The starting design is a 90-residue minibinder modelled against a YCII-related domain-containing protein from the Rhizobium/Agrobacterium group. A structure prediction model supplies every structure and binding outcome described here; none is measured.

Target sequence: MLAIRFALSDPAKADERNALVDEHKAHLRSGHVSILQSGPINDASGVYCGGVVVASVGSMDEMRQFSERDPFVMHGVYSSVSIYEWRPTISNRD

Starting binder: MISEEEMDRVMEKLFEEFLEFVKAAKTEEEKKAALSVYRIALFRFIKFVEKYNPNVSRAEVRARFKSFMQESLRKEGLDVDLDASADDDS

A model of the two together, with the target as the first chain:
């Protein structure tokens, strides 16, 4: 099944974020879940505001456990984290 | 309260640690790792200053630290873009 994590970054934690980026990237690349797509998101003004992860998981609890061990979650860099099952009905390869 | 001289001594120690990574970095990945050392050092300095002055402006502390590190790199004959963004996998 596919899960999507939508995370919003706390602007007051920019220094913490910058200090933890390598640990965060290592967690995402760890292989604990099979990540299909991951990347930063910007708000409507083009300003960085968080990130999205799409992963192949055996259960939604697997995605929640993966997210709980993310250094950005553990250290409060993300102010909001939402996790949903994702069921794509349109997929373009271009 | 901490003195200007004590802040300078802390920044000098953090620069010596950072400089080791800058001088050893040969690959682009090692150069990115050196910039990560800079960001960790900046955060450590912010926490140090906040310990003694909890209402300090982080923007002012960042600017002071960056100025000190840029001047110290210049004295070593090194040109490092301290503003280079980390790649973000999110």
């Amino acid at each position: 099944m596919l899960a999507i994590r939508f995370a919003l970054s706390d602007p007051a934690k920019a220094d913490e974020r910058n200090a933890l980026v390598d640990e965060h990237k290592a967690h995402l690349r760890s292989g604990h879940v099979s990540i299909l797509q991951s990347g930063p998101i910007n708000d409507a003004s083009g300003v960085y505001c968080g990130g999205v992860v799409v992963a192949s998981v055996g259960s939604m609890d697997e995605m929640r456990q993966f997210s709980e061990r993310d250094p950005f979650v553990m250290h409060g860099v993300y102010s909001s984290v939402s996790i949903y099952e994702w069921r794509p009905t349109i997929s373009n390869r271009d | 309260m901490i003195s200007e001289e004590e802040m300078d001594r802390v920044m000098e120690k953090l620069f010596e640690e950072f400089l080791e990574f800058v001088k050893a970095a040969k690959t682009e990945e090692e150069k990115k790792a050196a910039l990560s050392v800079y960001r960790i050092a900046l955060f450590r300095f912010i926490k140090f200053v906040e310990k003694y002055n909890p209402n300090v402006s982080r923007a002012e502390v960042r600017a002071r630290f960056k100025s000190f590190m840029q001047e110290s790199l210049r004295k070593e004959g090194l040109d490092v873009d301290l503003d280079a963004s980390a790649d973000d996998d999110s």

The binder sits on the target in two places. Its second and third helices lie against a largely acidic target helix. From the second, Ser36 hydrogen-bonds to target Asp22, Arg39 rests against Asn18, Ile40 against Ala19 and Ile46 against Asp15, while Phe43 covers Asp15, Glu16 and Ala19. From the third, Arg58 forms salt bridges with Asp15 and Glu16, and Arg62 with Asp15.

The binder's C-terminal tail reaches between that helix and the target's strands. Ala86 meets target Val21, Asp87 makes a backbone hydrogen bond with Lys25, and Asp88 pairs with Arg17. Asp89 lies along Lys25, forms a salt bridge with Arg29 and makes backbone hydrogen bonds with Ser38 and Gly39. The last residue, Ser90, sits against Gly39, Pro40 and Gly51. Each substitution below is in the binder and is judged against the running best, initially this design.

## Variant 1: Arg39→Thr

With Arg39→Thr, in the second helix, the design ranks far lower. The arginine lies against target Asn18, and with threonine the model no longer places the binder reliably. A short, branched side chain probably cannot cover the same surface, and it also removes a positive charge near an acidic patch. Arg39 stays.

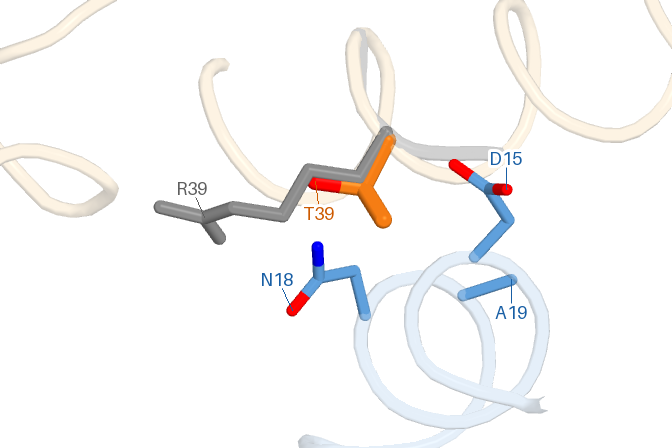
Arg39→Thr overlaid on the earlier pose near target Asp15, Asn18 and Ala19, with the old side chain gray, the new one orange and target residues blue. Here and below, any dashes link polar atoms that lie close in one sampled model; the text counts only contacts that most of the models share.

## Variant 2: Ile40→Tyr

Ile40→Tyr, at the next position along, is predicted to bind more weakly. Isoleucine makes a simple nonpolar contact with target Ala19, whereas the tyrosine variant has no dependable docking geometry. A broad, rigid ring may be awkward to fit against this part of the target helix, and the substitution is dropped.

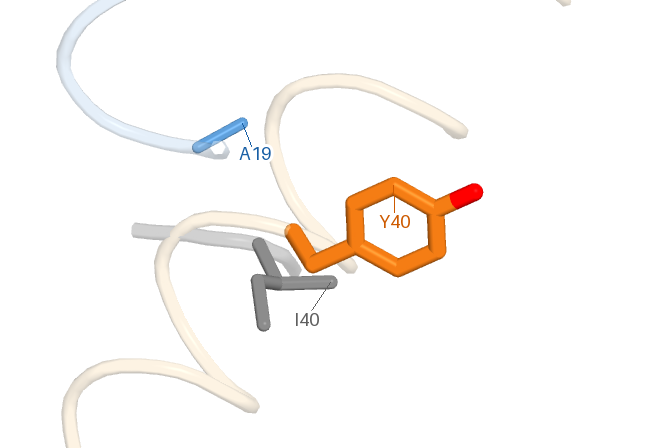
Ile40→Tyr beside target Ala19.

## Variant 3: Asp89→Glu

Asp89→Glu, in the tail, leaves the ranking about where it was. Glutamate keeps the contact with target Lys25 but gives up the links to Arg29, Ser38 and Gly39, making a backbone hydrogen bond with Arg17 instead. Its neighbours lose contacts too: Asp87 with Lys25, Asp88 with Arg17 and Ser90 with Pro40. So much rearrangement at so little cost suggests a loosely seated tail. The starting design remains the running best.

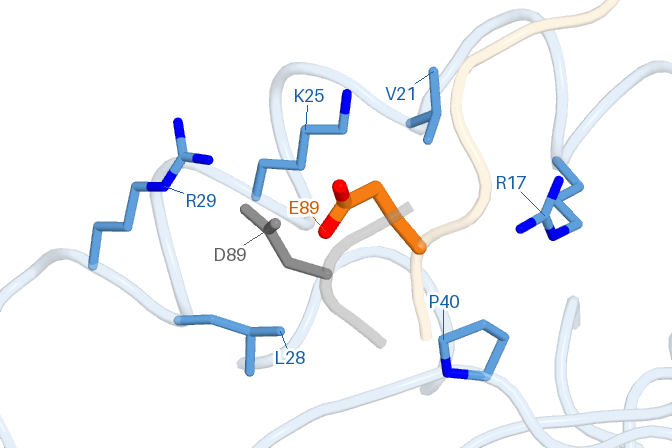
Asp89→Glu among target Arg17, Val21, Lys25 and Arg29.

## Variant 4: Asp89→Gln

The modelled interface is essentially no better or worse with Asp89→Gln. The neutral amide also trades Arg29, Ser38 and Gly39 for a backbone hydrogen bond with target Arg17, and it lies against Val21 and Lys25. The neighbouring tail residues suffer the same losses as with glutamate, though Ser90 now hydrogen-bonds to His24, Ser38 and Tyr48. Gains and losses appear to cancel, and Asp89 is kept.

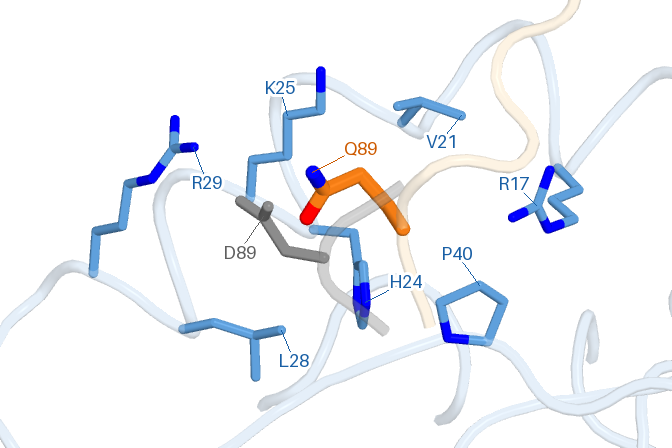
Asp89→Gln with target Arg17, Val21, His24, Lys25 and Arg29.

## Variant 5: Leu42→Phe

Leu42→Phe, in the second helix, ranks lower. Leucine only grazes target Asp15, yet with phenylalanine the binder's placement becomes uncertain. So marginal a contact does not explain the result; the larger ring may disturb the binder's own packing. Leu42 is retained.

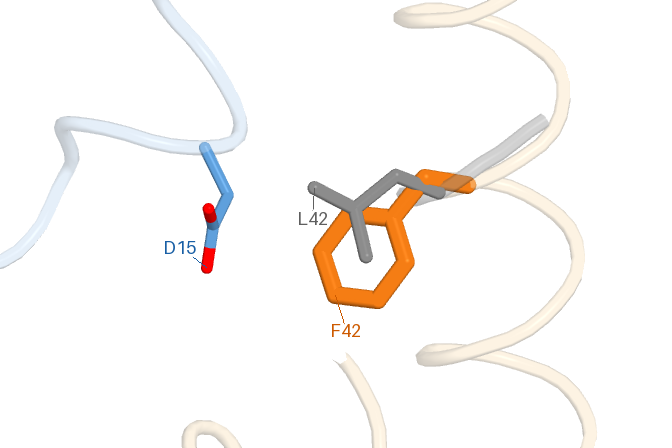
Leu42→Phe near target Asp15.

## Variant 6: Asp88→Leu

The tail substitution Asp88→Leu improves the modelled interface greatly. The salt bridge to target Arg17 goes, and leucine settles against Val21, Pro40 and Tyr48. Ser90 shifts as well, leaving Gly39 and Pro40 and hydrogen-bonding to His24, Tyr48 and Tyr78.

The likely explanation is that the aspartate sat beside a hydrophobic patch it could not use. A surface salt bridge competes with water and often contributes little, whereas covering nonpolar groups could anchor the tail. This variant becomes the running best.

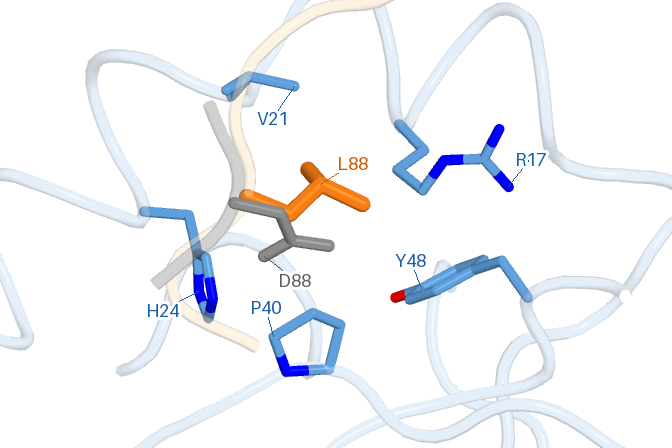
Asp88→Leu with target Arg17, Val21, His24, Pro40 and Tyr48.

## Variant 7: Asp89→Gln

Made alongside Leu88, Asp89→Gln is predicted to weaken binding. Glutamine preserves the contact with target Lys25 and the backbone hydrogen bonds with Ser38 and Gly39, but the salt bridge to Arg29 is lost. The same substitution was neutral in the starting design, where the tail found other contacts. Here the tail seems to stay put, so nothing compensates for the missing charge. Asp89 stays.

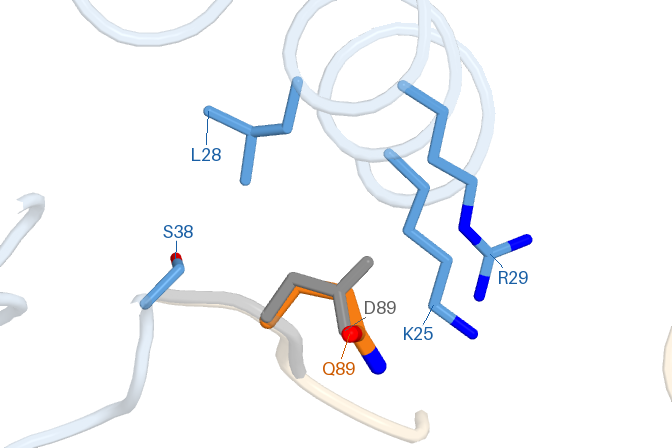
Asp89→Gln facing target Lys25, Leu28, Arg29 and Ser38.

## Variant 8: Arg58→Phe

In the third helix, Arg58→Phe makes the modelled interface deteriorate sharply. Arginine bridges target Asp15 and Glu16, and without it the model finds no convincing arrangement of the complex. An aromatic ring offers these carboxylates neither a positive charge nor a good hydrogen-bond donor, which probably accounts for the loss. The running best is unchanged.

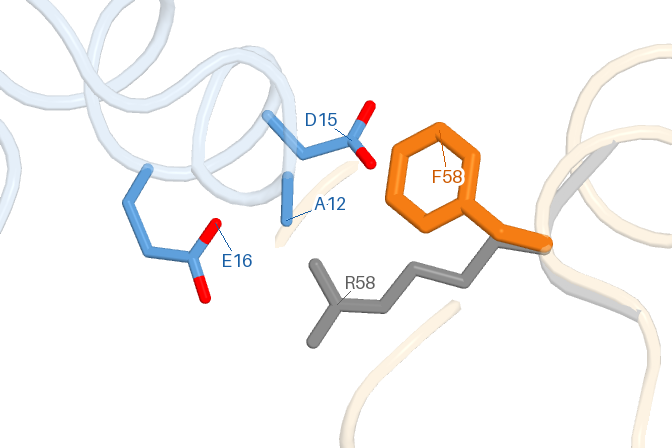
Arg58→Phe superimposed on the earlier pose, near target Ala12, Asp15 and Glu16.

## Variant 9: Ser90→Pro

Ser90→Pro, at the tip of the tail, ranks far below the running best. Serine hydrogen-bonds to target His24 and Tyr78, makes backbone hydrogen bonds with Tyr48 and Tyr78, and lies against Gly51. Proline holds no lasting contact with the target. The damage spreads, with Leu88 leaving Val21 and Asp89 losing Ser38 and Gly39. Proline restricts the backbone and lacks an amide hydrogen, so it plausibly denies the tail the shape it needs. It is not carried forward.

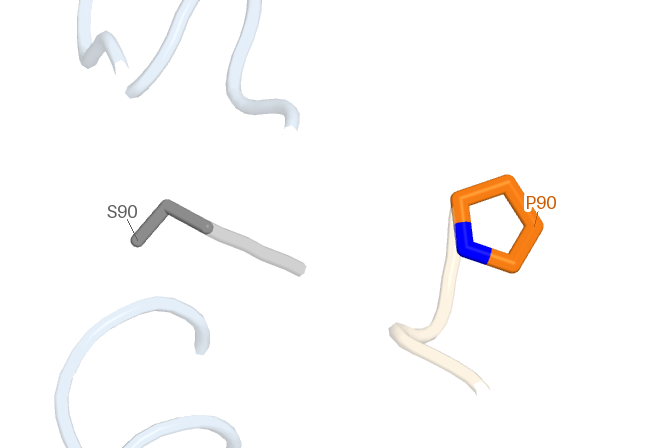
Ser90→Pro with the old binder overlaid on the new pose, where no target residue is near enough to be drawn.

## Variant 10: Asp89→Asn

Predicted binding is weaker with Asp89→Asn. Asparagine is nearly the same size and shape as aspartate and keeps the contacts with target Lys25, Ser38 and Gly39, losing only the salt bridge to Arg29. That makes it a fairly clean test of charge, and it agrees with glutamine in the Leu88 design. The aspartate remains.

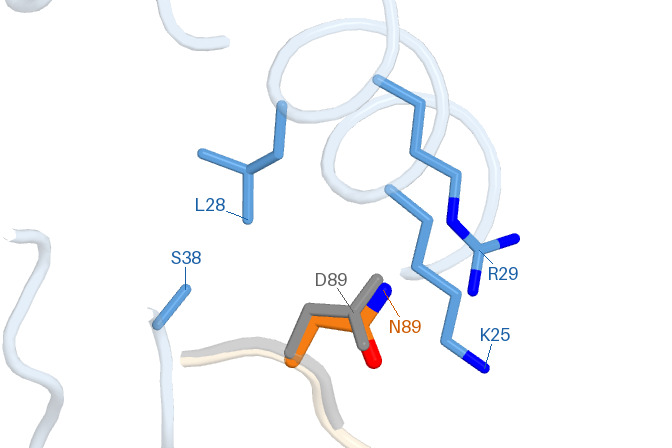
Asp89→Asn beside target Lys25, Leu28, Arg29 and Ser38.

## Variant 11: Asp89→Glu

With Leu88 present, Asp89→Glu ranks about level with the running best. Glutamate reproduces the aspartate's contacts, including the salt bridge to target Arg29, although Leu88 moves from Val21 and Pro40 toward Arg17. Taken with the amides, this suggests that charge matters more than length at position 89 once leucine sits next door. With no clear gain, Asp89 is kept.

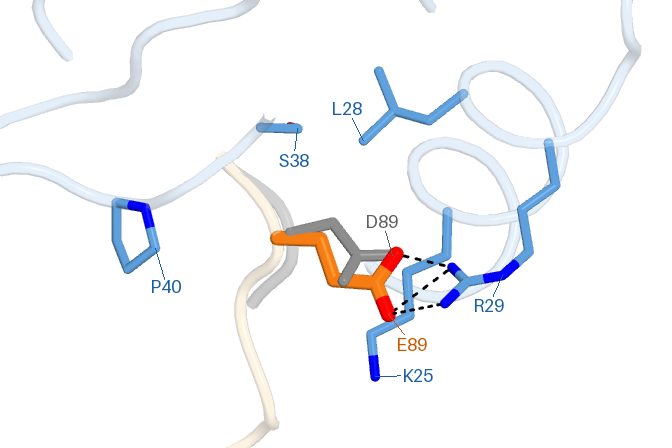
Asp89→Glu with target Lys25, Arg29, Ser38 and Pro40.

## Variant 12: Arg58→Gln

Arg58→Gln is predicted to bind much more weakly. The salt bridges to target Asp15 and Glu16 are gone, and the binder's position is again poorly defined. Glutamine is polar and can donate hydrogen bonds, yet like phenylalanine it cannot stand in for arginine. The site appears to need the positive charge, perhaps with arginine's reach, and Arg58 stays.

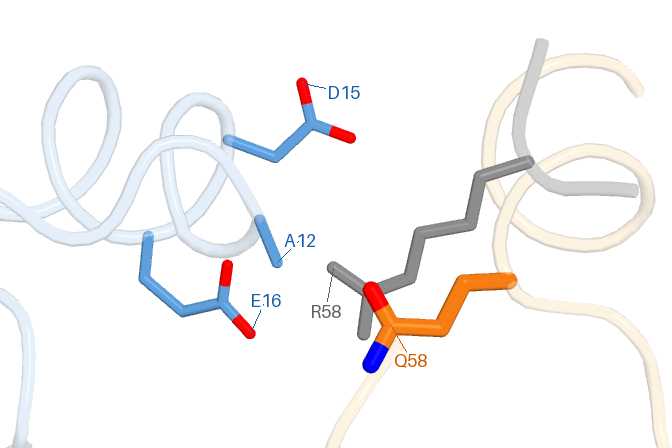
Arg58→Gln near target Ala12, Asp15 and Glu16.

## Variant 13: Ile40→Gly

The modelled interface deteriorates with Ile40→Gly. Where isoleucine rests on target Ala19, glycine hardly reaches it. Removing the side chain uncovers that surface, and glycine's flexibility may also loosen the binder's second helix. The running best keeps its isoleucine.

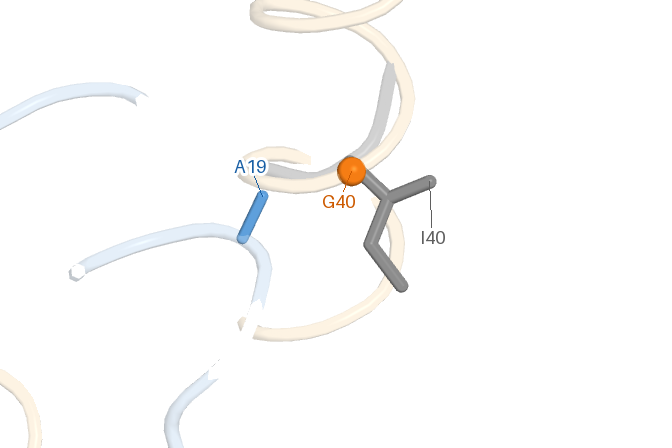
Ile40→Gly opposite target Ala19.

## Variant 14: Arg62→Glu

Arg62→Glu, in the third helix, drops the design far down the ranking. The arginine pairs with target Asp15, and after the charge reversal the model cannot settle on a bound position. Glutamate would place a negative charge beside an already acidic patch, so repulsion probably adds to the loss of the salt bridge. Arg62 is retained.

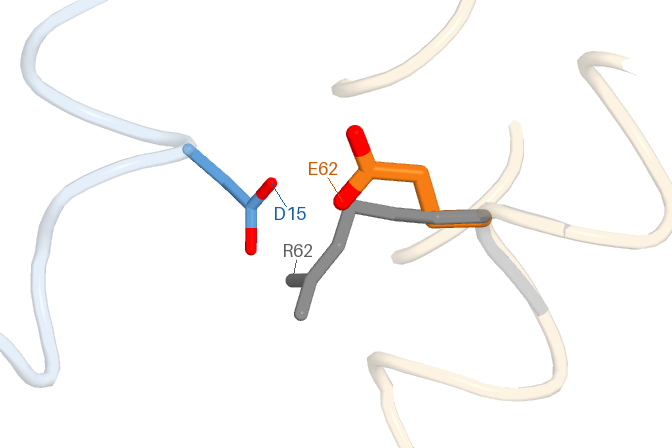
Arg62→Glu laid over the earlier pose beside target Asp15.

## Variant 15: Ile40→Lys

Ile40→Lys is predicted to bind more tightly. Lysine keeps isoleucine's contact with target Ala19, adds a hydrogen bond to that residue's backbone and forms a salt bridge with Glu23. Its slender hydrocarbon stem seems to do the isoleucine's job while the charged tip reaches an acid that isoleucine, tyrosine and glycine cannot pair with. The design carrying Lys40 and Leu88 becomes the running best.

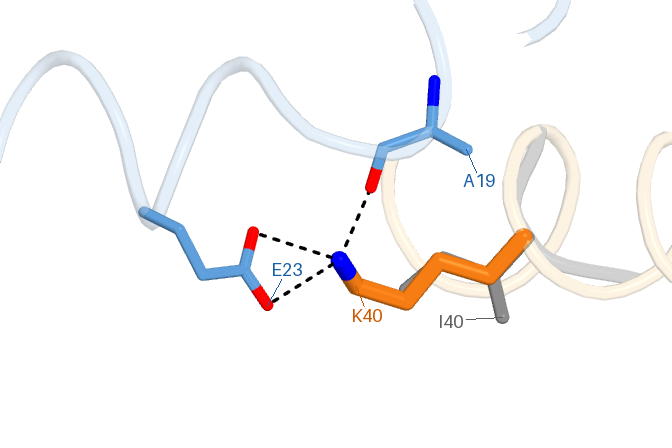
Ile40→Lys with target Ala19 and Glu23.

## Variant 16: Asp87→Gln

Asp87→Gln, in the tail, makes no appreciable difference to the ranking. Both residues make the same backbone hydrogen bond with target Lys25. A main-chain interaction can survive a change of side chain, and the aspartate's charge seems to matter little here. The substitution is not adopted.

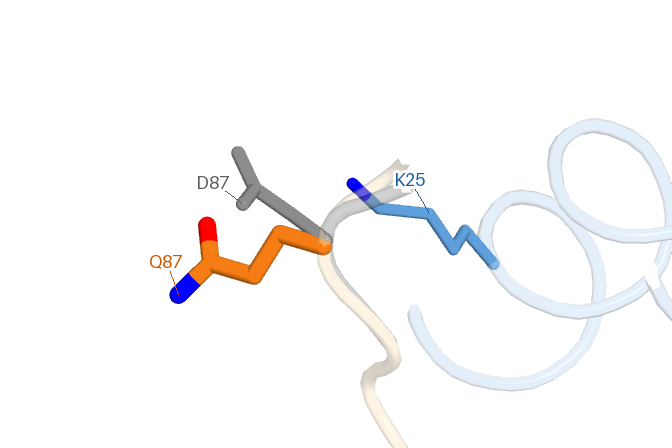
Asp87→Gln beside target Lys25.

## Variant 17: Lys40→Tyr

With Lys40→Tyr, the modelled interface deteriorates badly. The salt bridge to target Glu23 and the hydrogen bond to the Ala19 backbone both disappear, and the ring only brushes Ala19. Tyrosine has now ranked below both isoleucine and lysine, suggesting that bulk is no replacement for close fit or complementary charge at this position. Lys40 stays.

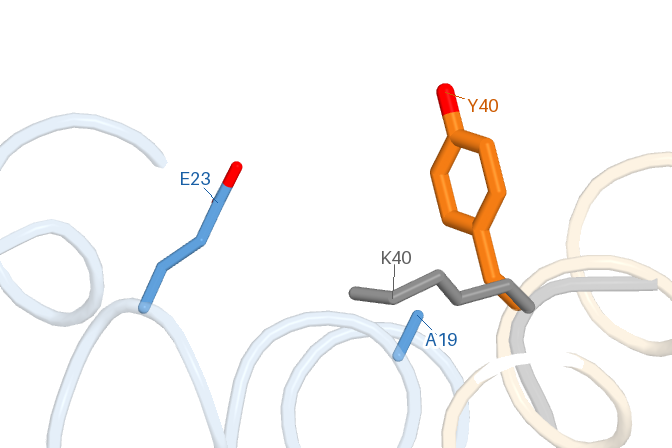
Lys40→Tyr near target Ala19 and Glu23.

## Variant 18: Ser90→Ala

Predicted binding holds roughly steady with Ser90→Ala. Alanine loses the hydroxyl's hydrogen bonds to target His24 and Tyr78, but keeps the backbone hydrogen bonds with Tyr48 and Tyr78 and the contact with Gly51. Set beside proline, this implies that the last residue contributes mainly through its backbone. The running best keeps Ser90.

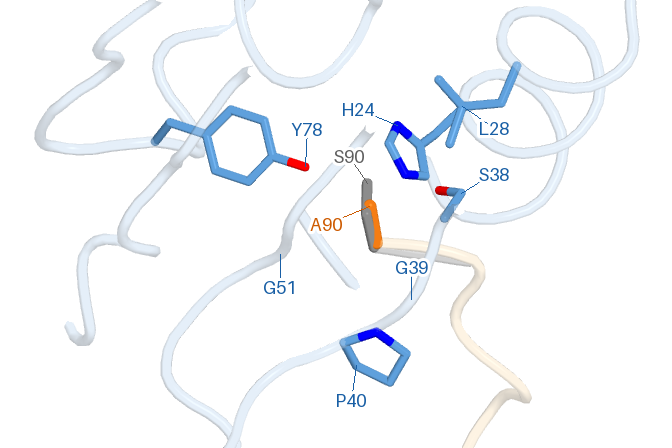
Ser90→Ala among target His24, Ser38, Gly39, Pro40, Gly51 and Tyr78.

## The final design

The best design overall carries Ile40→Lys/Asp88→Leu. It ranks far higher than the start, and its interface is predicted with confidence. In the final model, Leu88 lies against target Val21, Tyr48 and Phe72.

Final binder: MISEEEMDRVMEKLFEEFLEFVKAAKTEEEKKAALSVYRKALFRFIKFVEKYNPNVSRAEVRARFKSFMQESLRKEGLDVDLDASADLDS

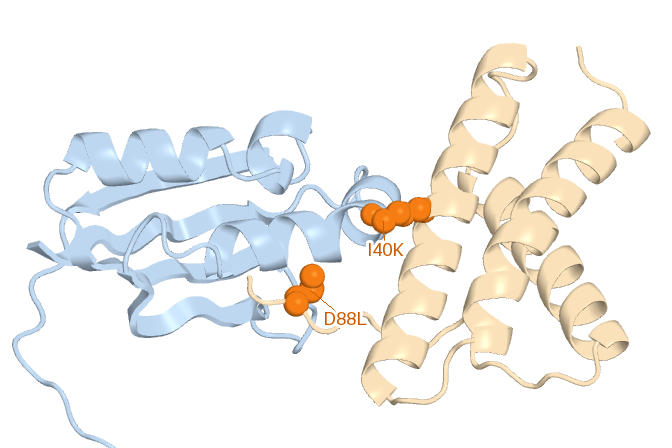
The whole final complex, with the target pale blue, the binder pale orange and the side chains that differ from the start shown as orange spheres.

## What this target wants

Along the target's acidic helix, the predictions favor long, positively charged binder side chains: Arg58 for Asp15 and Glu16, Arg62 for Asp15, and Lys40 lying over Ala19 to reach Glu23. Arg39, against Asn18, is also worth keeping. Ser36, Phe43 and Ile46 complete this face, though their preferences are untested.

In the tail, they favor hydrophobic leucine at binder position 88, against the patch around target Val21 and Tyr48, followed by aspartate or glutamate at 89 to pair with Arg29. Position 90 accepts a small residue, serine or alanine, that preserves the backbone hydrogen bonds, and position 87 tolerates glutamine as well as aspartate.

They disfavor neutral replacements for Arg58, an acid at 62, threonine at 39, tyrosine or glycine at 40, phenylalanine at 42, proline at 90 and, once Leu88 is in place, an uncharged amide at 89.